# Mutations in a minibinder designed against the transcriptional regulator CtsR

Target, CtsR from Eubacteriales: MPSLVDFIEEYIKQMLQKSEVVLIRRNELAEKFDCVPSQINYVLSTRFTIDRGYVVESRRGGGGYIKILKLNAKEKDKLLEILYKTVGNEISLAGALGLVERLFDDELITFREASMIDNVIRRVTGHDKSRKGDMFRAEILKSMLMALLKGG

Starting 72-residue minibinder: MELTEKEIVELMEEALDDPEEAEELFKELEDSNDPDIQNLVRMLAFLYRFLSKYGFRDRLPEAFEVLKESVQ

Modelled complex:
Amino acid sequence: MPSLVDFIEEYIKQMLQKSEVVLIRRNELAEKFDCVPSQINYVLSTRFTIDRGYVVESRRGGGGYIKILKLNAKEKDKLLEILYKTVGNEISLAGALGLVERLFDDELITFREASMIDNVIRRVTGHDKSRKGDMFRAEILKSMLMALLKGG
Amino acid sequence: MELTEKEIVELMEEALDDPEEAEELFKELEDSNDPDIQNLVRMLAFLYRFLSKYGFRDRLPEAFEVLKESVQ
Repeated sequence: MPSLVDFIEEYIKQMLQKSEVVLIRRNELAEKFDCVPSQINYVLSTRFTIDRGYVVESRRGGGGYIKILKLNAKEKDKLLEILYKTVGNEISLAGALGLVERLFDDELITFREASMIDNVIRRVTGHDKSRKGDMFRAEILKSMLMALLKGG
Repeated sequence: MELTEKEIVELMEEALDDPEEAEELFKELEDSNDPDIQNLVRMLAFLYRFLSKYGFRDRLPEAFEVLKESVQ
């Protein structure tokens, strides 16, 4: 008989079939399965691991969202690792632009891709040095880099 | 029908208020044979999805305007 952990795992996998990224609140998932949030954490830590092809990120802030991604390829695994290790939930303007330059220098993104990301980062987020601005900048950067991970 | 990169961004800008229309456009445009178009559409789609999910939906027009200028 399938366990509660198995039901939660299957539900998340079904969401990943519909979307490349699953974004869900830990408390909403716990309510759906009538369990405590620590049981959700157990599922994430045991069933959605990097060696199984997943990356799990917890969002800081009032929402408490969990982001889950499915990894696809070796080159994309390296770009994804850089994305989550370096960008995180907040990134300064200088940090973001430096990362873009490094990705270009390492030939992980093209000149055109680097130029587009640089333009958006500078012009949309460059004036805002607050924590909210750093969070917004991180989301833009992750969104644009994730598109490259999806592409061939 | 061959659309320029600028026209693609403009179409996506017009669809920002209608999630169903936006997702339909992403699906139609992702199948382009032009890698530059494919990458542009993917960037627009991920910006739309992530910024909408994280409460930055009102900042989408700024991002799309910069991308529109960047592809000219």

The site was a largely helical surface of CtsR, where nonpolar residues such as Val120, Phe136, Ile140 and Met144 lay among charged ones such as Asp51, Arg112, Arg123 and Glu139. All structures and binding effects described here were computed, and none was measured. The starting design, which served as the first running best, could not be placed on the target with confidence.

## Trial 1: Glu5Trp and Leu47His

Compared with the running best, the binder carrying Glu5Trp and Leu47His showed a loss of predicted affinity. The pair removed a charge from binder helix 1 and made a nonpolar position in helix 3 more polar. Neither design had a reliable pose, so contacts could not explain the loss.

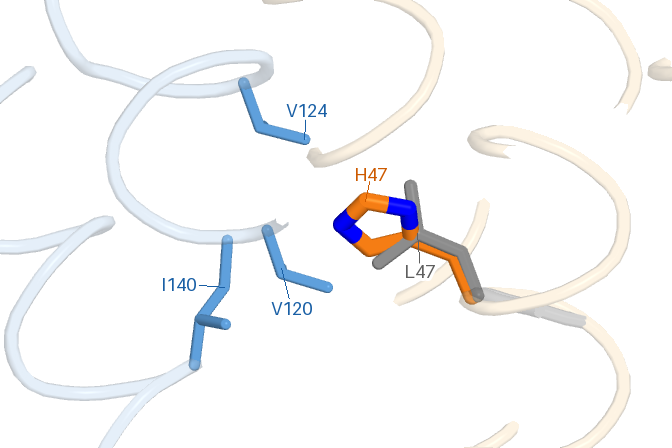
Leu47His with target Val120, Val124 and Ile140, the old binder laid onto the new pose; in close-ups the old side chain is gray, the new one orange and target residues blue. Each close-up shows one of several predicted models, with close polar atoms joined by dashes; the discussion ignores those that don't recur across predictions.

## Trial 2: Leu51Lys

In silico, Leu51Lys lowered affinity for the target. A positive charge replaced a nonpolar side chain in binder helix 3, but the binding mode remained too uncertain to suggest a cause.

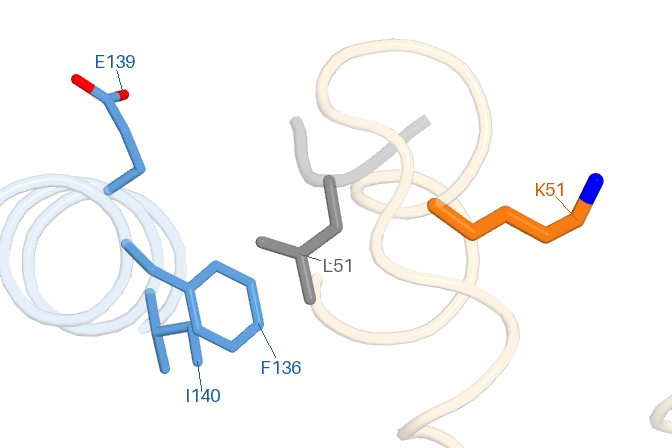
Leu51Lys with target Phe136, Glu139 and Ile140.

## Trial 3: Leu51Trp and Glu62Thr

The binder with Leu51Trp and Glu62Thr was expected to come out behind the running best. Position 51 now held a bulky ring, and helix 4 had lost an acidic side chain. With the pose still unsettled, neither mutation could be singled out.

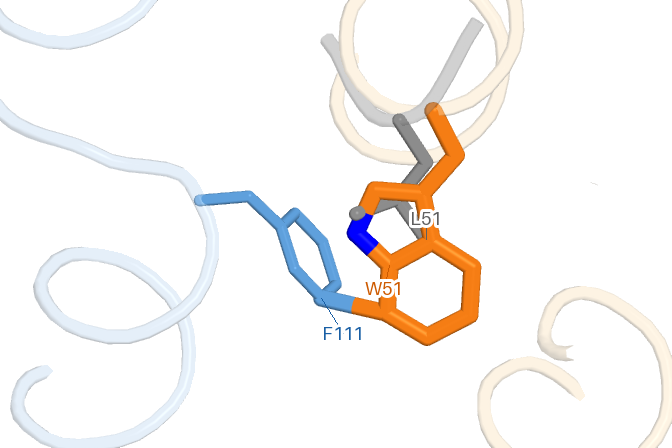
Leu51Trp with target Phe111, the old binder laid onto the new pose.

## Trial 4: Met43Leu, Phe50Tyr, Leu67Val and Glu69Trp

With Met43Leu, Phe50Tyr, Leu67Val and Glu69Trp, the modelled grip on the target loosened. Three fairly conservative exchanges in binder helices 3 and 4 accompanied a swap of acid for aromatic ring, and no dependable interface emerged.

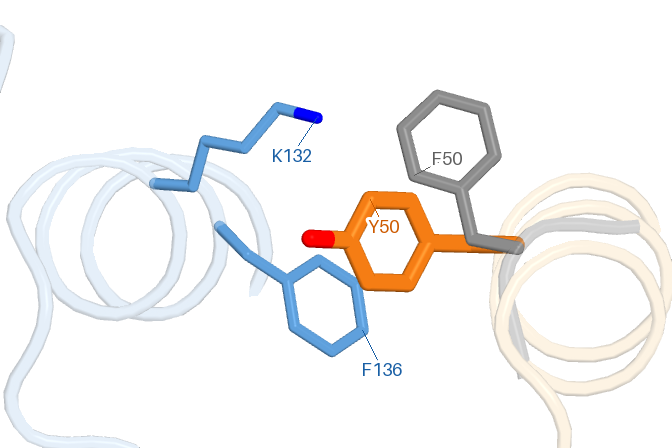
Phe50Tyr with target Lys132 and Phe136, the old binder laid onto the new pose.

## Trial 5: Val71Ser

The computed effect of Val71Ser was to reduce binding. It put a small polar group near the binder's C-terminus, in helix 4, and again left no trustworthy contacts to interpret. The starting design remained the running best.

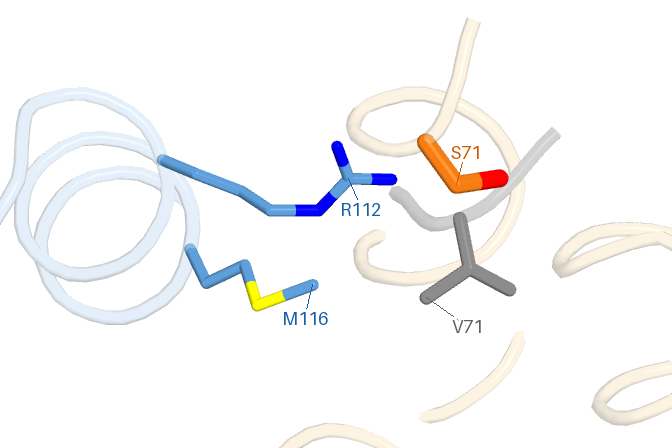
Val71Ser with target Arg112 and Met116.

## Trial 6: Tyr54Lys

In the prediction, the Tyr54Lys variant looked like a far better binder than the running best. A confident pose appeared for the first time, with Lys54 of binder helix 3 lying against target Glu139. A flexible, positive side chain plausibly suited this acidic neighbor better than tyrosine had, although that contact alone hardly explained so large a change. Tyr54Lys was carried forward.

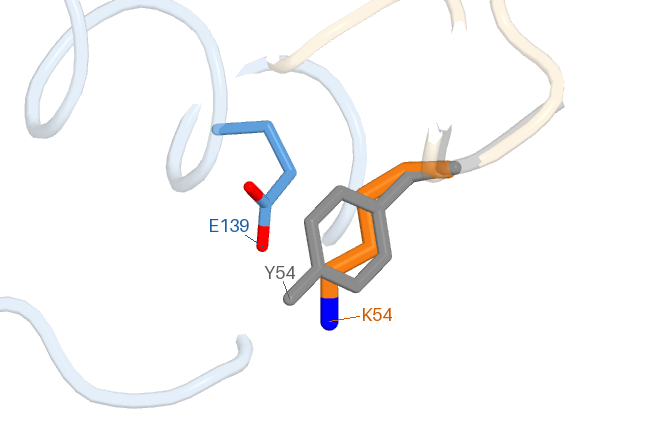
Tyr54Lys with target Glu139, the old binder laid onto the new pose.

## Trial 7: Arg42Tyr and Phe46Asp

Relative to the running best, the binder carrying Arg42Tyr and Phe46Asp showed a large loss of predicted affinity. In binder helix 3, Arg42 had hydrogen-bonded to the backbone of target Ala147 and rested on Ala147 and Gly151, whereas Tyr42 only grazed Ala147. Phe46 had covered target Ser143, Met146 and Ala147, which the short Asp46 scarcely reached. Binder Asn39 and Leu47 also lost packing, so the cost may have reflected loosening along the helix. The pair was discarded.

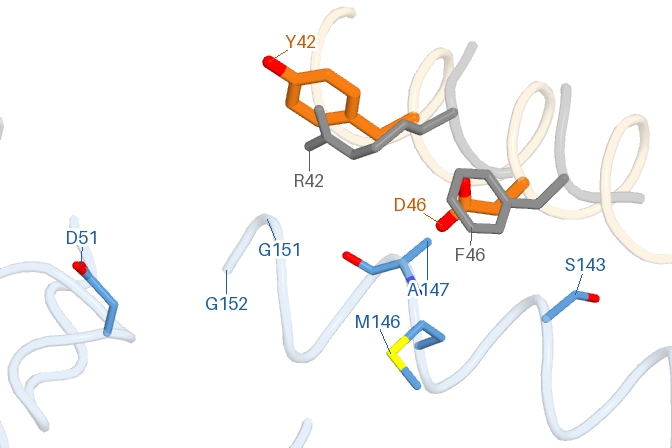
Phe46Asp and Arg42Tyr with target Asp51, Ser143, Met146, Ala147, Gly151 and Gly152.

## Trial 8: Arg59Ile

In silico, Arg59Ile sharply lowered affinity. Arg59, in binder helix 4, had hydrogen-bonded to the backbone of target Val124 and leaned on Phe136; with isoleucine, the whole pose became uncertain. A branched side chain unable to donate a hydrogen bond may have been a poor fit here, and Arg59 was retained.

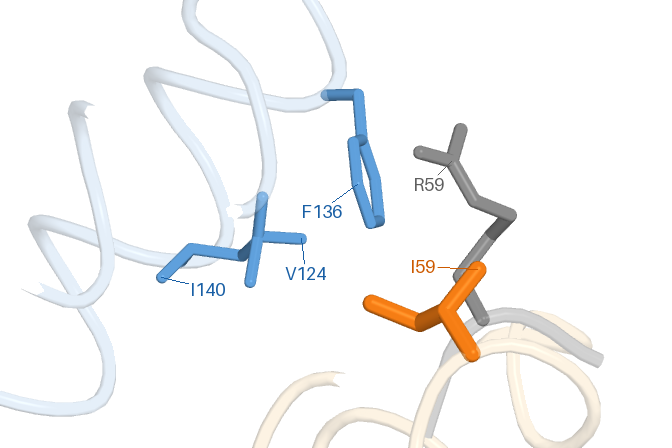
Arg59Ile with target Val124, Phe136 and Ile140.

## Trial 9: Phe50Asn

The Phe50Asn variant was predicted to come out ahead of the running best. Phe50, in binder helix 3, had simply rested against target Ser143, whereas Asn50 hydrogen-bonded to it, and binder Met43 gained packing on target Met144. The small amide probably matched the serine hydroxyl better and may have let the helix settle. The mutation was kept.

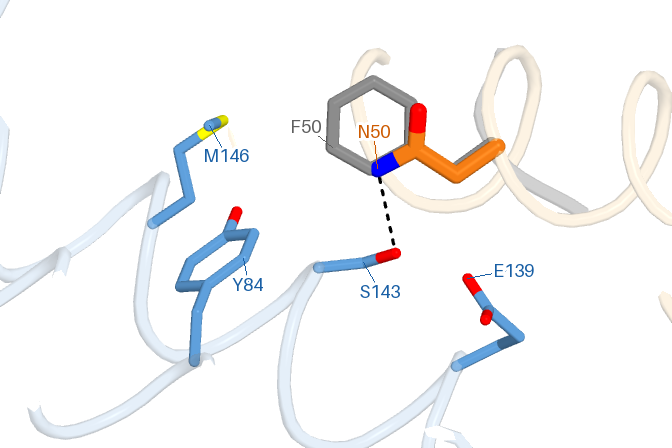
Phe50Asn with target Tyr84, Glu139, Ser143 and Met146.

## Trial 10: Phe46Glu

With Phe46Glu, the modelled grip neither tightened nor loosened. Glu46 lay on target Ser143, Met146 and Ala147, as the ring had, and binder Asn50 added hydrogen bonds to target Glu139, including its backbone. Glutamate, one methylene longer than aspartate, apparently reached far enough to stand in for phenylalanine. The running best was unchanged.

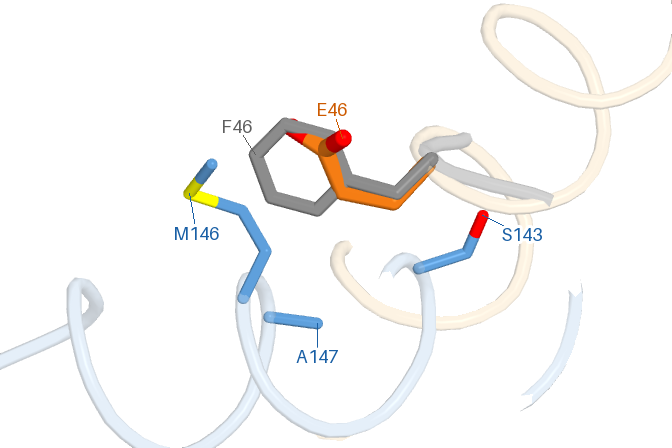
Phe46Glu with target Ser143, Met146 and Ala147.

## Trial 11: Gln38Arg, Asn39Ser, Phe46Leu and Ala63Ile

Together, Gln38Arg, Asn39Ser, Phe46Leu and Ala63Ile boosted computed binding. In binder helix 4, Ala63 had only brushed target Val120 and Val124, while Ile63 packed against both and against Phe136 and Ile140. In helix 3, position 38 made no lasting contact before or after, Ser39 largely withdrew from target Leu148, and Leu46 kept Met146 and Ala147 but not Ser143.

The binder also lost the salt bridge from Asp36 to target Arg112 and the backbone hydrogen bonds made by Arg42 and Arg59. Filling the nonpolar patch with Ile63 was a plausible source of the gain, but was not tested alone. All four mutations were carried forward.

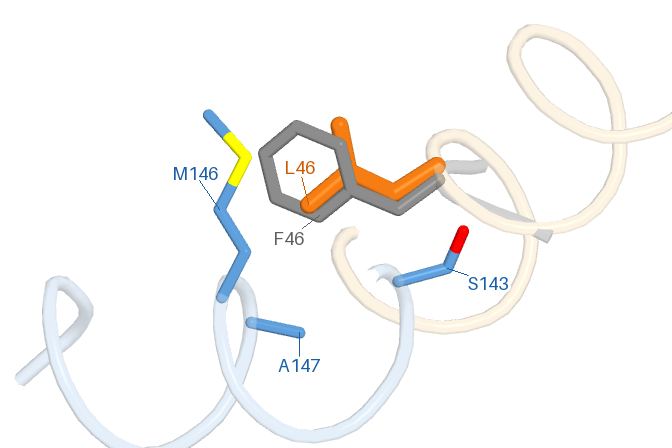
Phe46Leu with target Ser143, Met146 and Ala147.

## Trial 12: Leu46Glu and Leu67Met

The variant with Leu46Glu and Leu67Met looked like a better binder than the running best in the model. Glu46 traded target Ala147 for Ser143 while staying on Met146. In binder helix 4, Leu67 had touched target Val120, and the longer, more flexible Met67 reached Met116 and Met144 instead.

Binder Asp36 regained its salt bridge to target Arg112 and Arg38 formed one with target Asp51, while binder Arg42 left target Ala147 and Leu51 left Phe136 and Ile140. The interface thus appeared to readjust, and neither mutation could be credited separately. Both were kept.

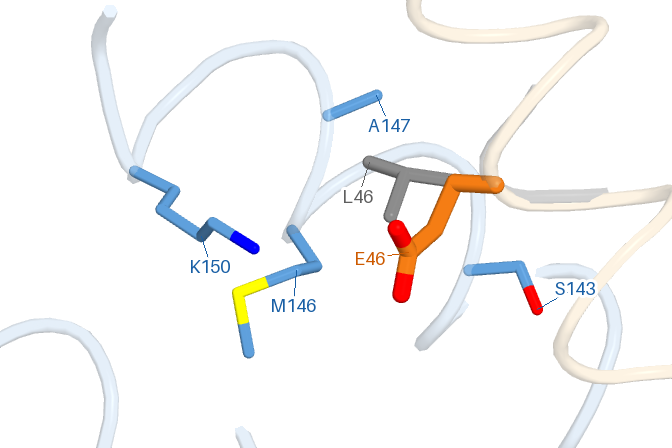
Leu46Glu with target Ser143, Met146, Ala147 and Lys150, the old binder laid onto the new pose.

## Trial 13: Arg42His

Against the running best, the binder carrying Arg42His showed essentially no change in predicted affinity. Arg42 had by now formed a salt bridge with target Asp51, and His42 packed on Ala147 instead. That bridge may have been dispensable because binder Arg38 also paired with Asp51. Arg42 stayed.

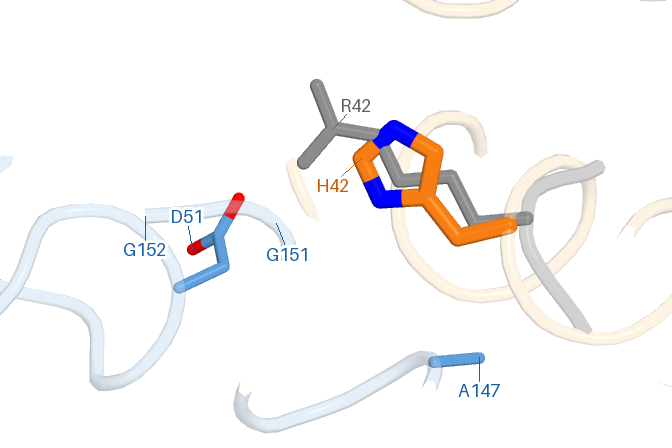
Arg42His with target Asp51, Ala147, Gly151 and Gly152.

## Trial 14: Arg59Gln

In silico, Arg59Gln did not appreciably alter affinity and was not adopted. Gln59 lay on target Phe136 as arginine had, though binder Ser39 lost a hydrogen bond to target Glu113. Positive charge therefore seemed unnecessary at position 59. Unlike isoleucine, glutamine remained polar and flexible, but it was also tried in a later design, where the bond to the target's Val124 backbone had already gone.

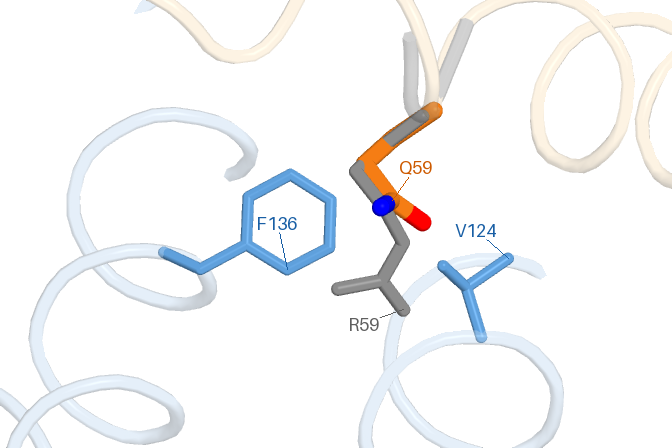
Arg59Gln with target Val124 and Phe136.

## Trial 15: Arg38Asp and Glu46Thr

The binder with Arg38Asp and Glu46Thr was expected to fall behind the running best. Arg38 had paired with target Asp51, despite the like charge of nearby Arg52, whereas Asp38 paired with target Arg112. Binder Asp36 lost its own bridge to Arg112, and binder Arg42 exchanged Asp51 for a hydrogen bond to the target's Ala147 backbone. Thr46 kept target Ser143 and Met146 and added Ala147. The disrupted charge pairing was the likelier cause, though not isolated, and both mutations were dropped.

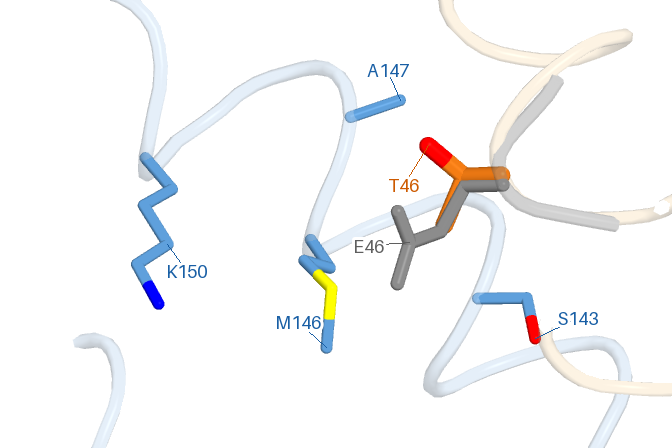
Glu46Thr with target Ser143, Met146, Ala147 and Lys150.

## Trial 16: Leu44Phe, Asn50Phe, Lys54Tyr and Ile63Val

With Leu44Phe, Asn50Phe, Lys54Tyr and Ile63Val, the predicted grip loosened. Binder position 44 had no steady target contact in either form. Phe50 replaced hydrogen bonds to target Glu139 and Ser143 with packing on Phe136, Glu139 and Ile140. Tyr54 gave up the salt bridge that Lys54 had made with Glu139, and Val63 retained only Val124 from the nonpolar patch.

The loss agreed with the earlier gains at positions 50, 54 and 63 but could not be divided among the mutations. A pose persisted with Tyr54, so the lysine was not indispensable for placing this design. None of the four was kept.

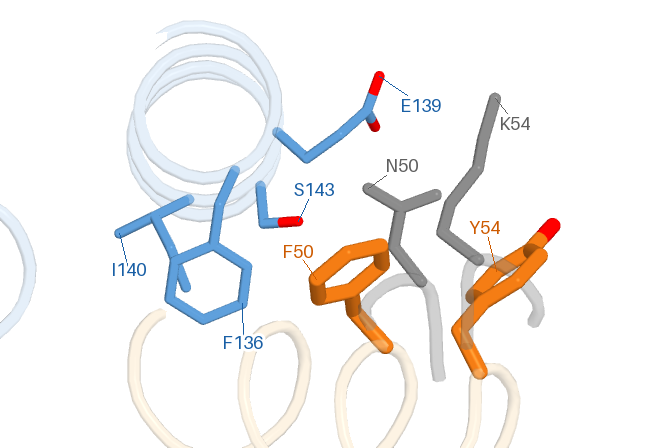
Asn50Phe and Lys54Tyr with target Phe136, Glu139, Ile140 and Ser143.

## Trial 17: Glu5Pro, Phe56Trp, Arg59Gln and Val71Ile

Glu5Pro, Phe56Trp, Arg59Gln and Val71Ile together left computed binding about as it was. Pro5, in binder helix 1, lost the glutamate's salt bridge to target Arg112. In helix 4, Trp56 extended from target Phe136 onto Met135 and Glu139, Gln59 stayed on Phe136, and position 71 remained marginal. Elsewhere, binder Val66 gained target Val124, but Asn50 lost Glu139 and Ile63 lost Val120. Gains and losses may have cancelled, and the set was not adopted.

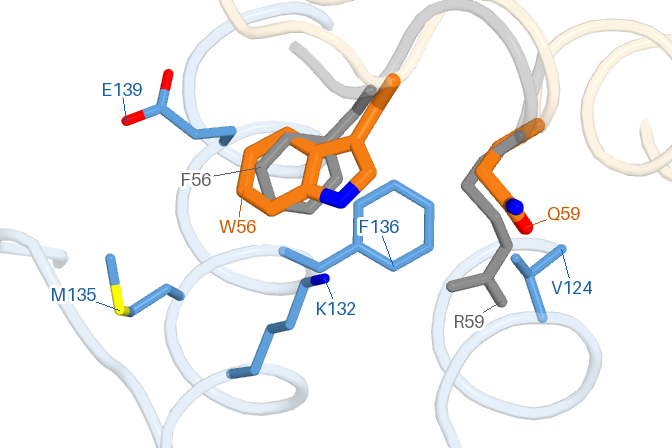
Phe56Trp and Arg59Gln with target Val124, Lys132, Met135, Phe136 and Glu139.

## Trial 18: Glu69Asp

The Glu69Asp variant looked like neither a better nor a worse binder than the running best in the prediction. The shorter acid in binder helix 4 preserved the salt bridge to target Arg123, and binder Val66 gained packing on target Val124. Either length apparently sufficed opposite a flexible arginine, and Glu69 stayed.

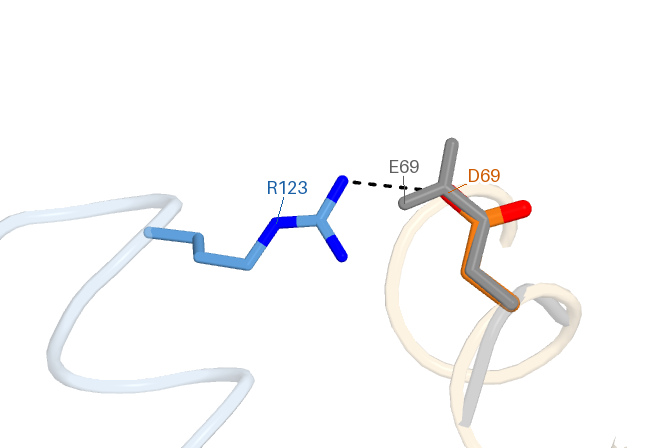
Glu69Asp with target Arg123.

## The final design

The best design overall came from trial 12 and had this sequence: MELTEKEIVELMEEALDDPEEAEELFKELEDSNDPDIRSLVRMLAELYRNLSKKGFRDRLPEIFEVMKESVQ

It differed from the start by Gln38Arg, Asn39Ser, Phe46Glu, Phe50Asn, Tyr54Lys, Ala63Ile and Leu67Met. It was predicted to bind far better, through a confidently modelled interface formed mainly by binder helices 3 and 4.

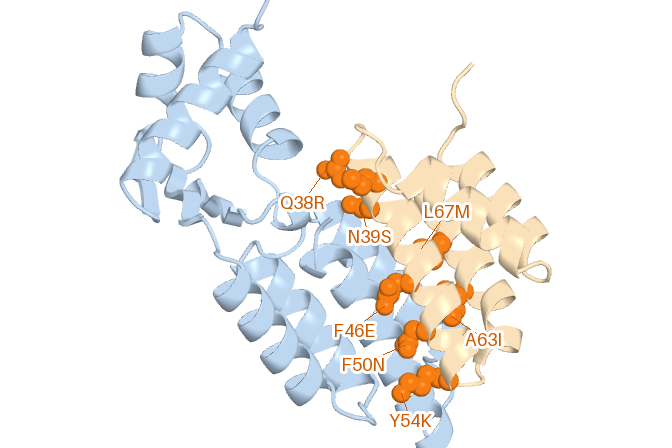
The whole final complex, with the target pale blue, the binder pale orange and side chains that differ from the start as orange spheres.

## What the predictions favored against CtsR

The predictions favored a nonpolar center. Binder Ile63 covered target Val120, Val124, Phe136 and Ile140, Met67 reached Met116 and Met144, and Met43 and Leu47 packed along the target stretch from Ile140 to Leu148. None of these binder positions was varied alone.

The clearest single-mutation evidence favored polar side chains over aromatic rings at two binder positions: lysine at 54, facing target Glu139, and asparagine at 50, bonding to Ser143 and Glu139. Complementary charges completed the interface, with binder Arg38 and Arg42 facing target Asp51, binder Glu5 and Asp36 facing target Arg112, and either acid at binder position 69 facing target Arg123. Position 46 accepted phenylalanine or glutamate against target Ser143 and Met146, position 42 tolerated histidine, and position 59 tolerated glutamine against target Phe136.

The predictions argued against isoleucine at binder position 59 and a return to aromatic rings at 50 and 54. On the weaker evidence of combined mutations, they also disfavored Tyr42 with the short Asp46, an acid at 38, and a smaller side chain at 63.